# Substitutions in a minibinder against Arabidopsis thylakoid lumenal 15 kDa protein 1

The target is thylakoid lumenal 15 kDa protein 1, chloroplastic, from *Arabidopsis thaliana*.

Target sequence: FKGGGPYGQGVTRGQDLSGKDFSGQTLIRQDFKTSILRQANFKGAKLLGASFFDADLTGADLSEADLRGADFSLANVTKVNLTNANLEGATVTGNTSFKGSNITGADFTDVPLRDDQRVYLCKVADGVNATTGNATRDTLLCN

Starting minibinder: MYEELMKQFEKLMKEFISENDKDFLKELEKLKELVKDLPRKEKKMLFDFFDIIKQTKQETKNKSKKEKEEIAKVFMEVFEDMLEDFGLKQ

Folding the sequences together gives this model.
């Protein structure tokens, strides 16, 4: 898949897309590698298998997004709104930090986590995902 | 296998555009059966994709036929790309 936009038109990796509105868009397997996406709006977007490898998502809104299988490796995911996002099977390797992010209702089912990542996420976990019905704490395997 | 999968997906997209949800679900189940023996990771990604297609059909029920055709074109491109990544395209 080569392009972006509402259904994949005109978006490629490495772009500065800060503040761009992708809300509700179908961006399945979209290539956002190395993109600058500060404060970008992905609310409710369909991002199955999308790559945010080494992307800067600082302050982005990913609330209610379908992020199943998405790759956040080496990404900056600080101060991101992840409320009710579905992150099932997402990859978060390479120092991915969720510091300052809102994960209320996010679903982390089958996300491989280092112990320090899981400990941090469990300290701030709350809520139940409105779509999957899974409690965030359960999906993180919190005590 | 590639040709059979593409043919069945084309049938699914025809019913994605149609008002007939019963025929859509029928074609979807046929496609799931065709991919049931793929490796676990590839099968999971396809099933998640099919889930999005089903969800999108409901969300776009009131869109024009032309808008639905544009969405179906994107889904065709995504499906072909996935099969290529799985090594099924010759």
């Amino acid at each position: 898949f080569k392009g972006g936009g509402p259904y994949g038109q005109g978006v490629t990796r490495g772009q500065d897309l800060s503040g761009k509105d992708f809300s509700g868009q179908t961006l399945i397997r979209q290539d956002f590698k190395t993109s600058i996406l500060r404060q970008a709006n992905f609310k409710g977007a369909k991002l199955l298998g999308a790559s945010f490898f080494d992307a800067d998502l600082t302050g982005a809104d990913l609330s209610e997004a379908d992020l199943r299988g998405a790759d956040f490796s080496l990404a900056n995911v600080t101060k991101v709104n992840l409320t009710n996002a579905n992150l099932e099977g997402a990859t978060v390797t390479g120092n991915t930090s969720f510091k300052g992010s809102n994960i209320t209702g996010a679903d982390f089912t089958d996300v491989p986590l280092r112990d320090d990542q899981r400990v941090y996420l469990c300290k701030v976990a709350d809520g139940v995902n409105a779509t999957t019905g899974n409690a965030t704490r359960d999906t993180l395997l919190c005590n | 296998m590639y040709e059979e999968l593409m043919k069945q997906f084309e049938k699914l997209m025809k019913e994605f555009i149609s008002e007939n949800d019963k025929d859509f679900l029928k074609e979807l189940e046929k496609l799931k059966e065709l991919v049931k023996d793929l490796p676990r990771k590839e099968k999971k990604m396809l099933f998640d994709f099919f889930d999005i297609i089903k969800q999108t059909k409901q969300e776009t029920k009131n869109k024009s036929k032309k808008e639905k055709e544009e969405i179906a074109k994107v889904f065709m491109e995504v499906f072909e790309d996935m099969l290529e990544d799985f090594g099924l395209k010759q």

None of these binders has been made or tested, so every structure and binding effect is a prediction.

## Trial 1: F47E+D48W

Both positions lie in the binder's helix 3. Phe47 has no lasting contact with the target. Asp48 rests against target Leu48 and forms a salt bridge with Arg68, but also sits near the target's negatively charged Glu88.

Predicted binding is stronger, and this becomes the best design so far. Glu47 stays out of the interface, while Trp48 lies across target Leu48, Arg68 and Glu88. Removing a charge repulsion and adding a broad ring may outweigh the lost salt bridge, though the two substitutions' effects cannot be separated.

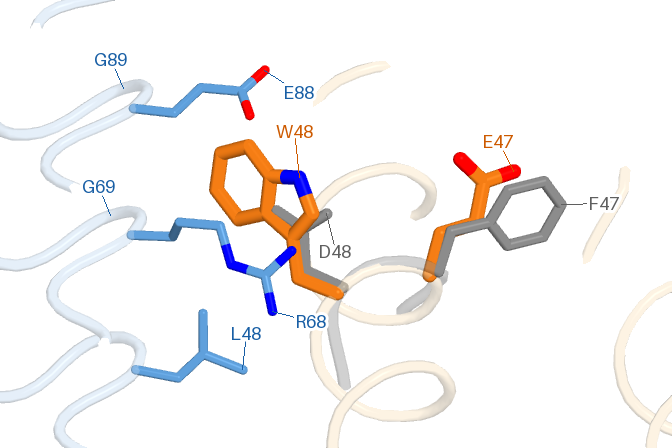
F47E+D48W near target Leu48, Arg68 and Glu88, with old side chains in gray, new ones in orange and target residues in blue. In every panel, a dashed line is a polar contact in that particular model; the description keeps to bonds found in a majority of the models.

## Trial 2: I52W

One turn along helix 3, the binder's Ile52 nestles among target Ile28, Lys46 and Leu48.

Tryptophan here is predicted to destabilize the complex greatly and is dropped. It keeps contact with target Ile28 but trades Lys46 and Leu48 for Phe1 and Thr26. The binder shifts, its Phe49 leaves target Ile28, and its Glu59 loses a salt bridge to target Lys46. The ring is probably too bulky for the space isoleucine fills.

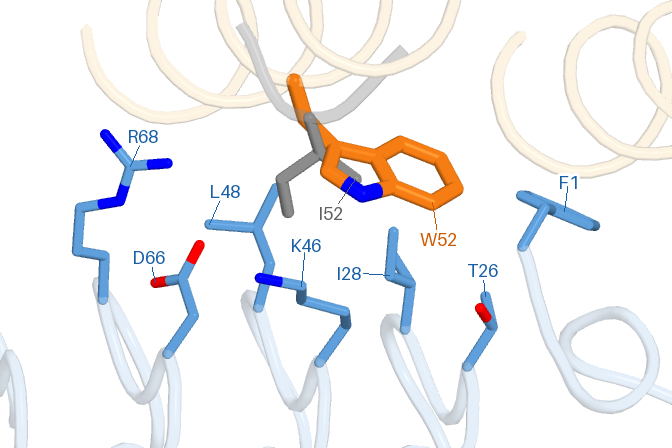
I52W, with target residues including Phe1, Thr26, Ile28, Lys46 and Leu48.

## Trial 3: D81Q

Asp81, in the binder's helix 4, forms a salt bridge with target Arg29.

The glutamine version is a poorer predicted binder and is set aside. Gln81 finds no stable partner, and binder Lys44 also loses its salt bridge to target Glu88. Having less negative charge beside the arginine is a likely cause.

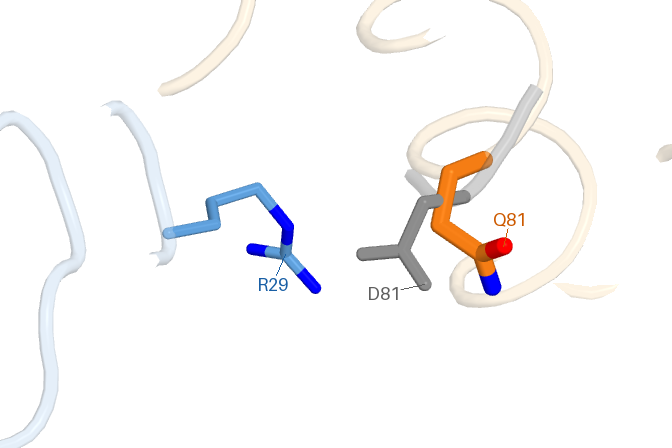
D81Q beside target Arg29.

## Trial 4: E15A+N20D+W48Y

The binder's Glu15, in helix 1, and Asn20, in a loop, do not engage the target. Its Trp48 covers target Leu48, Arg68 and Glu88.

Predicted binding is much weaker, so none of the three is kept. Tyr48 touches the same residues and adds a hydrogen bond to target Glu88, but the binder moves and its Lys44 separates from that glutamate. The smaller ring may fit less well, or the other substitutions may disturb the binder's fold.

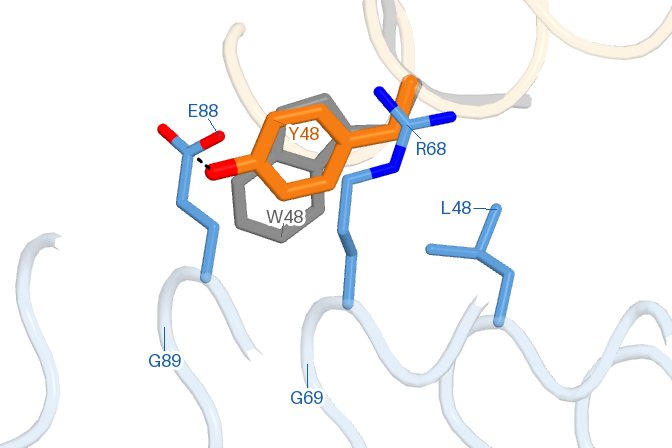
W48Y alongside target Leu48, Arg68 and Glu88.

## Trial 5: E59W+M82Y

Binder Glu59, in helix 3, pairs with target Lys46, while Met82, in helix 4, leans on target Arg29.

The result is a far poorer predicted binder and is discarded. Trp59 makes no consistent contact. Tyr82 still meets target Arg29, but binder Asp81 no longer pairs with it. The lost salt bridges could explain the drop, although neither substitution can be blamed alone.

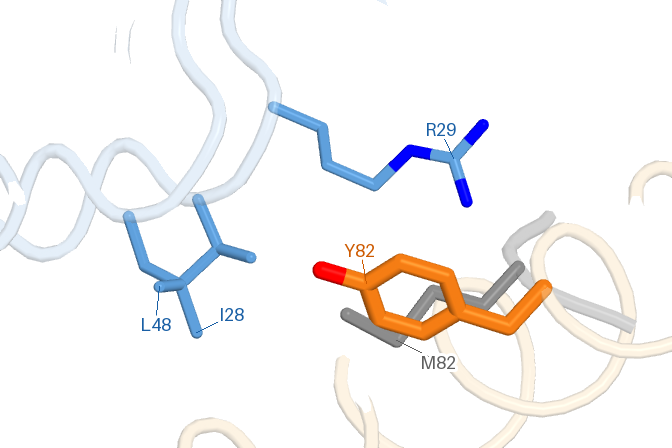
M82Y with target Ile28, Arg29 and Leu48.

## Trial 6: I17V

Ile17 sits in the binder's helix 1, away from the target. Valine is one carbon smaller.

The substitution weakens predicted binding, and the best design so far stands. Val17 does not reach the target either. Elsewhere some contacts form, while binder Lys44 parts from target Glu88 and binder Ile52 from target Ile28. No direct contact explains the result.

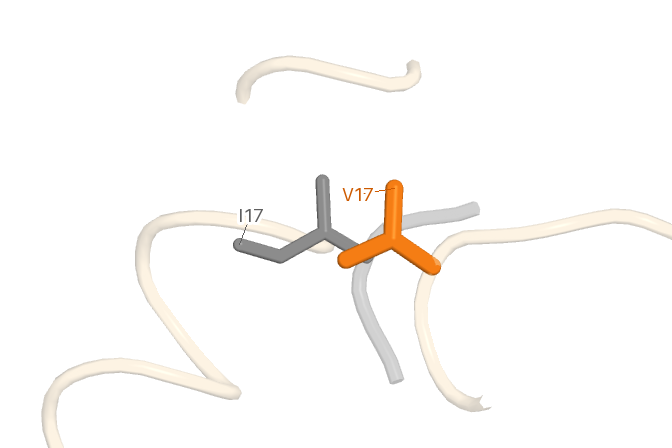
I17V, with no target residue near enough to be drawn.

## Trial 7: K44N+E70F+F75N

The binder's Lys44, in helix 3, forms salt bridges with target Glu88 and Asp110. In helix 4, Glu70 has no regular target partner, and Phe75 only grazes target Thr26 and Ile28.

Together these substitutions are predicted to destabilize the complex severely, and they are left behind. Asn44 and Phe70 hold no contact, Asn75 hydrogen-bonds to target Tyr7, and the binder changes position. Losing the lysine's charge may matter, as may losing a phenylalanine that could support the binder's core.

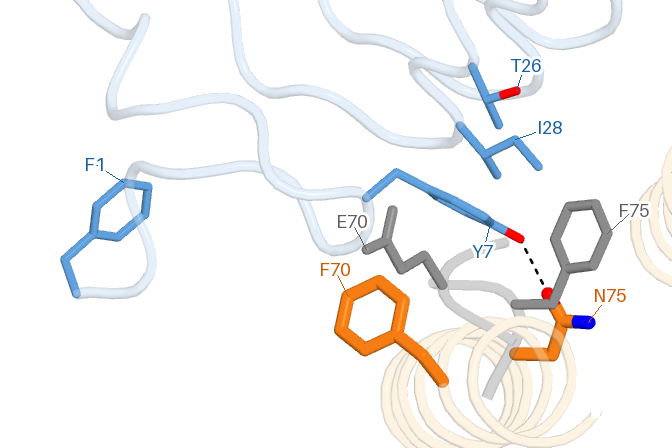
E70F+F75N near target Phe1, Tyr7, Thr26 and Ile28.

## Trial 8: K36E+W48F+V74E

Binder Lys36, in helix 2, is outside the interface. Trp48 lies over target Leu48, Arg68 and Glu88, and Val74, in helix 4, touches target Phe1.

Predicted binding is weaker, and the set is not adopted. Phe48 keeps the tryptophan's partners, Glu74 meets target Pro6 and hydrogen-bonds to Gln9, and Glu36 stays clear. The contacts show no obvious cause, though a smaller ring at 48 or a charge near nonpolar groups at 74 could be costly.

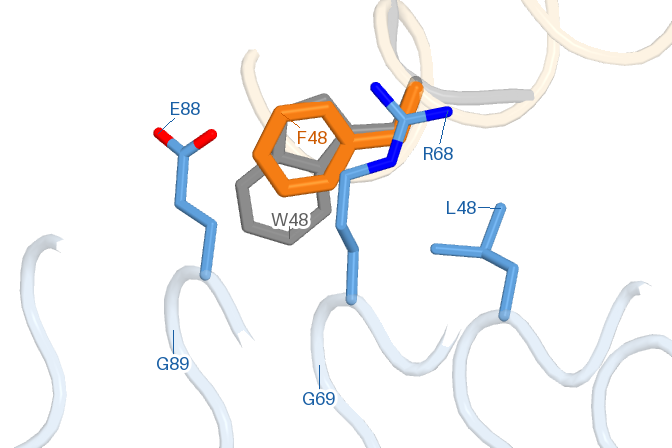
W48F next to target Leu48, Arg68 and Glu88.

## Trial 9: W48F+D85R

The binder's Trp48 again starts against target Leu48, Arg68 and Glu88. Asp85, in helix 4, forms a salt bridge with target Arg29.

This pair makes a much poorer predicted binder and is rejected. The binder's placement is too uncertain for contacts to be read. Arg85 would plausibly repel target Arg29, and Phe48 allowed a defined complex in trial 8, so the charge reversal is a suspect, though it is not tested alone.

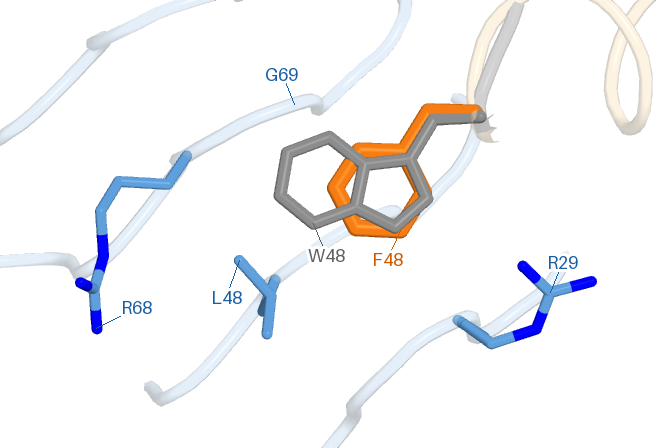
W48F with the old binder overlaid on the new pose, near target Arg29, Leu48, Arg68 and Gly69.

## Trial 10: V74Y

Val74, in the binder's helix 4, touches only target Phe1.

Tyrosine is predicted to stabilize the complex and joins F47E+D48W in the best design so far. It reaches target Phe1, Gly5, Pro6, Tyr7 and Thr26, and hydrogen-bonds to the backbone of Ile28. The ring probably fills space between the target's loops that valine leaves open, while its hydroxyl offers a polar anchor.

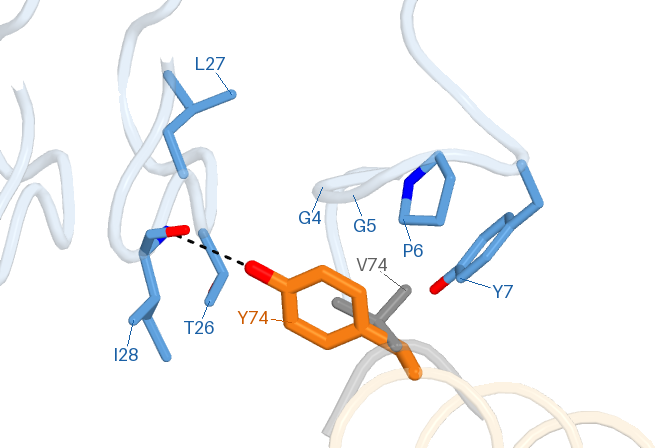
V74Y among target Gly5, Pro6, Tyr7, Thr26 and Ile28.

## Trial 11: M45T+Y74S+M82Y

Binder Met45, in helix 3, rests on target Leu48 and Gly49. Tyr74 spans the target's N-terminal loop, Thr26 and the Ile28 backbone, and binder Met82 contacts target Arg29.

Predicted binding weakens, so the previous design stays. Thr45 falls out of contact, and Ser74 touches only target Pro6 and Tyr7, without the backbone hydrogen bond. Tyr82 stays against target Arg29, but binder Asp81 loses its salt bridge, as in trial 5. The shorter side chains at 45 and 74 likely cover too little surface, though any of the three may contribute.

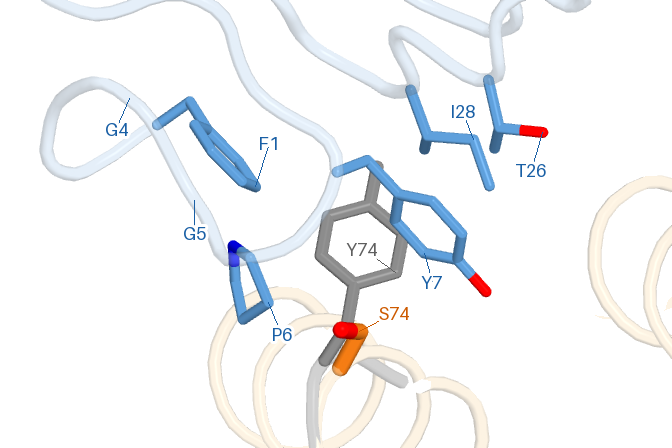
Y74S with target Phe1, Pro6, Tyr7, Thr26 and Ile28.

## Trial 12: I17V+I71P+F86Y

The binder's Ile71, in helix 4, touches target Phe1. Neither Ile17 in helix 1 nor Phe86 in helix 4 keeps any contact with the target.

The combination is a slightly better predicted binder, and all three substitutions are carried forward. Pro71 still meets target Phe1, now joined by binder Glu70, while Tyr74 leaves target Pro6. Val17 and Tyr86 remain outside the interface. These contacts do not clearly explain the gain. Proline usually strains a helix and I17V alone was unfavorable, so the effect may depend on the combination.

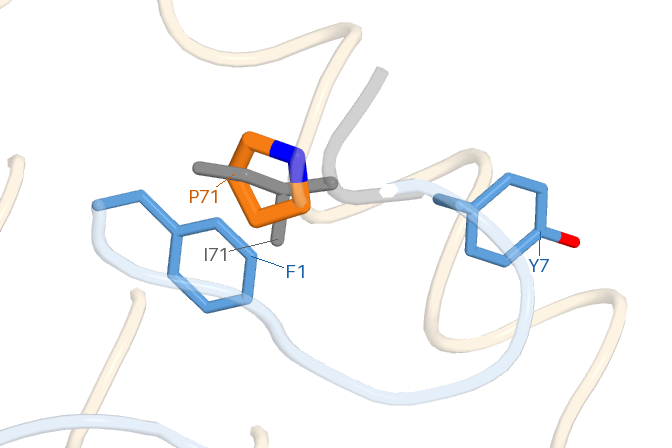
I71P beside target Phe1 and Tyr7.

## Trial 13: D85E

Binder Asp85 pairs with target Arg29. Glutamate carries the same charge on a longer side chain.

Predicted binding is essentially unchanged, and aspartate is retained. Glu85 keeps the salt bridge, while binder Asp81 loses its own and Met45 and Tyr74 gain contacts. Charge seems to matter more than length at position 85.

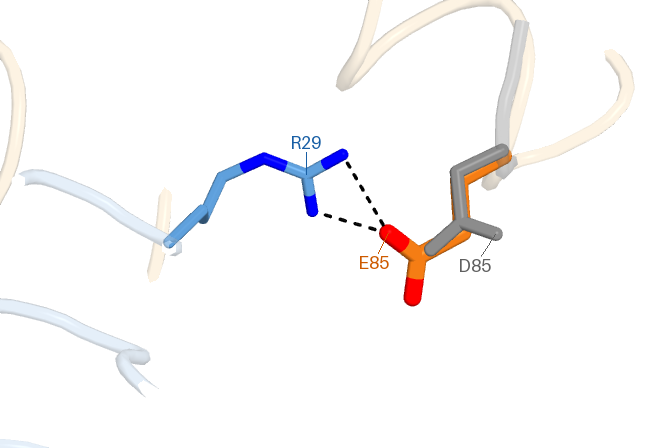
D85E next to target Arg29.

## Trial 14: E77N+M82D+D85Y

All three positions are in the binder's helix 4. Glu77 just brushes target Pro6 and Tyr7, Met82 lies against target Arg29, and Asp85 pairs with that arginine.

The substitutions are predicted to destabilize the complex and are not kept. Asn77 touches target Phe1 as binder Thr56, Glu70 and Pro71 leave it. Asp82 forms a salt bridge with target Arg29, which Tyr85 hardly reaches. Moving the acid to 82 may fail to replace the methionine and aspartate together, or the rearrangement around Phe1 may be responsible.

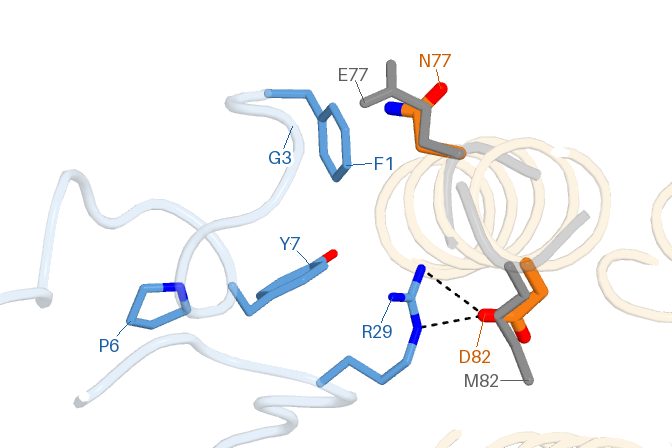
E77N+M82D near target Phe1, Pro6, Tyr7 and Arg29.

## The final design: I17V+F47E+D48W+I71P+V74Y+F86Y

The best design overall comes from trial 12. Its predicted binding is far stronger than that of the starting design, and its interface is modelled with confidence.

Final sequence: MYEELMKQFEKLMKEFVSENDKDFLKELEKLKELVKDLPRKEKKMLEWFFDIIKQTKQETKNKSKKEKEEPAKYFMEVFEDMLEDYGLKQ

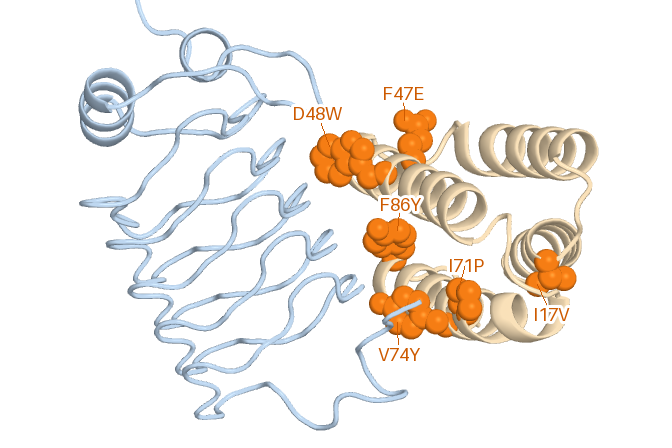
The whole final complex, with the target in pale blue, the binder in pale orange and side chains that differ from the start as orange spheres.

## What this target wants from a binder

The predictions favor helices 3 and 4 lying against the target's loops, with large aromatic side chains at binder positions 48 and 74. Tyr74 has the cleanest evidence, since it was introduced alone. In the final model it touches target Phe1 and Thr26 and hydrogen-bonds to the backbone of Thr26 and Ile28. Trp48, which arrived with Glu47, covers target Leu48, Arg68 and Glu88.

Between those rings, the favored design keeps nonpolar side chains. Binder Met45 meets target Leu48 and Gly49, while binder Phe49, Ile52 and Val78 gather around target Ile28.

Acids suit the target's basic residues. Binder Asp51 pairs with target Arg68 and binder Glu59 with target Lys46. Binder Asp81 and Asp85 pair with target Arg29, with Met82 alongside, and glutamate serves about equally well at 85.

The predictions argue most directly against tryptophan's bulk at 52 and a neutral glutamine at 81. Smaller rings at 48, serine or glutamate at 74, and removal of the acid at 59 or 85 also accompany weaker predicted binding, but those warnings are less certain because each came with other substitutions.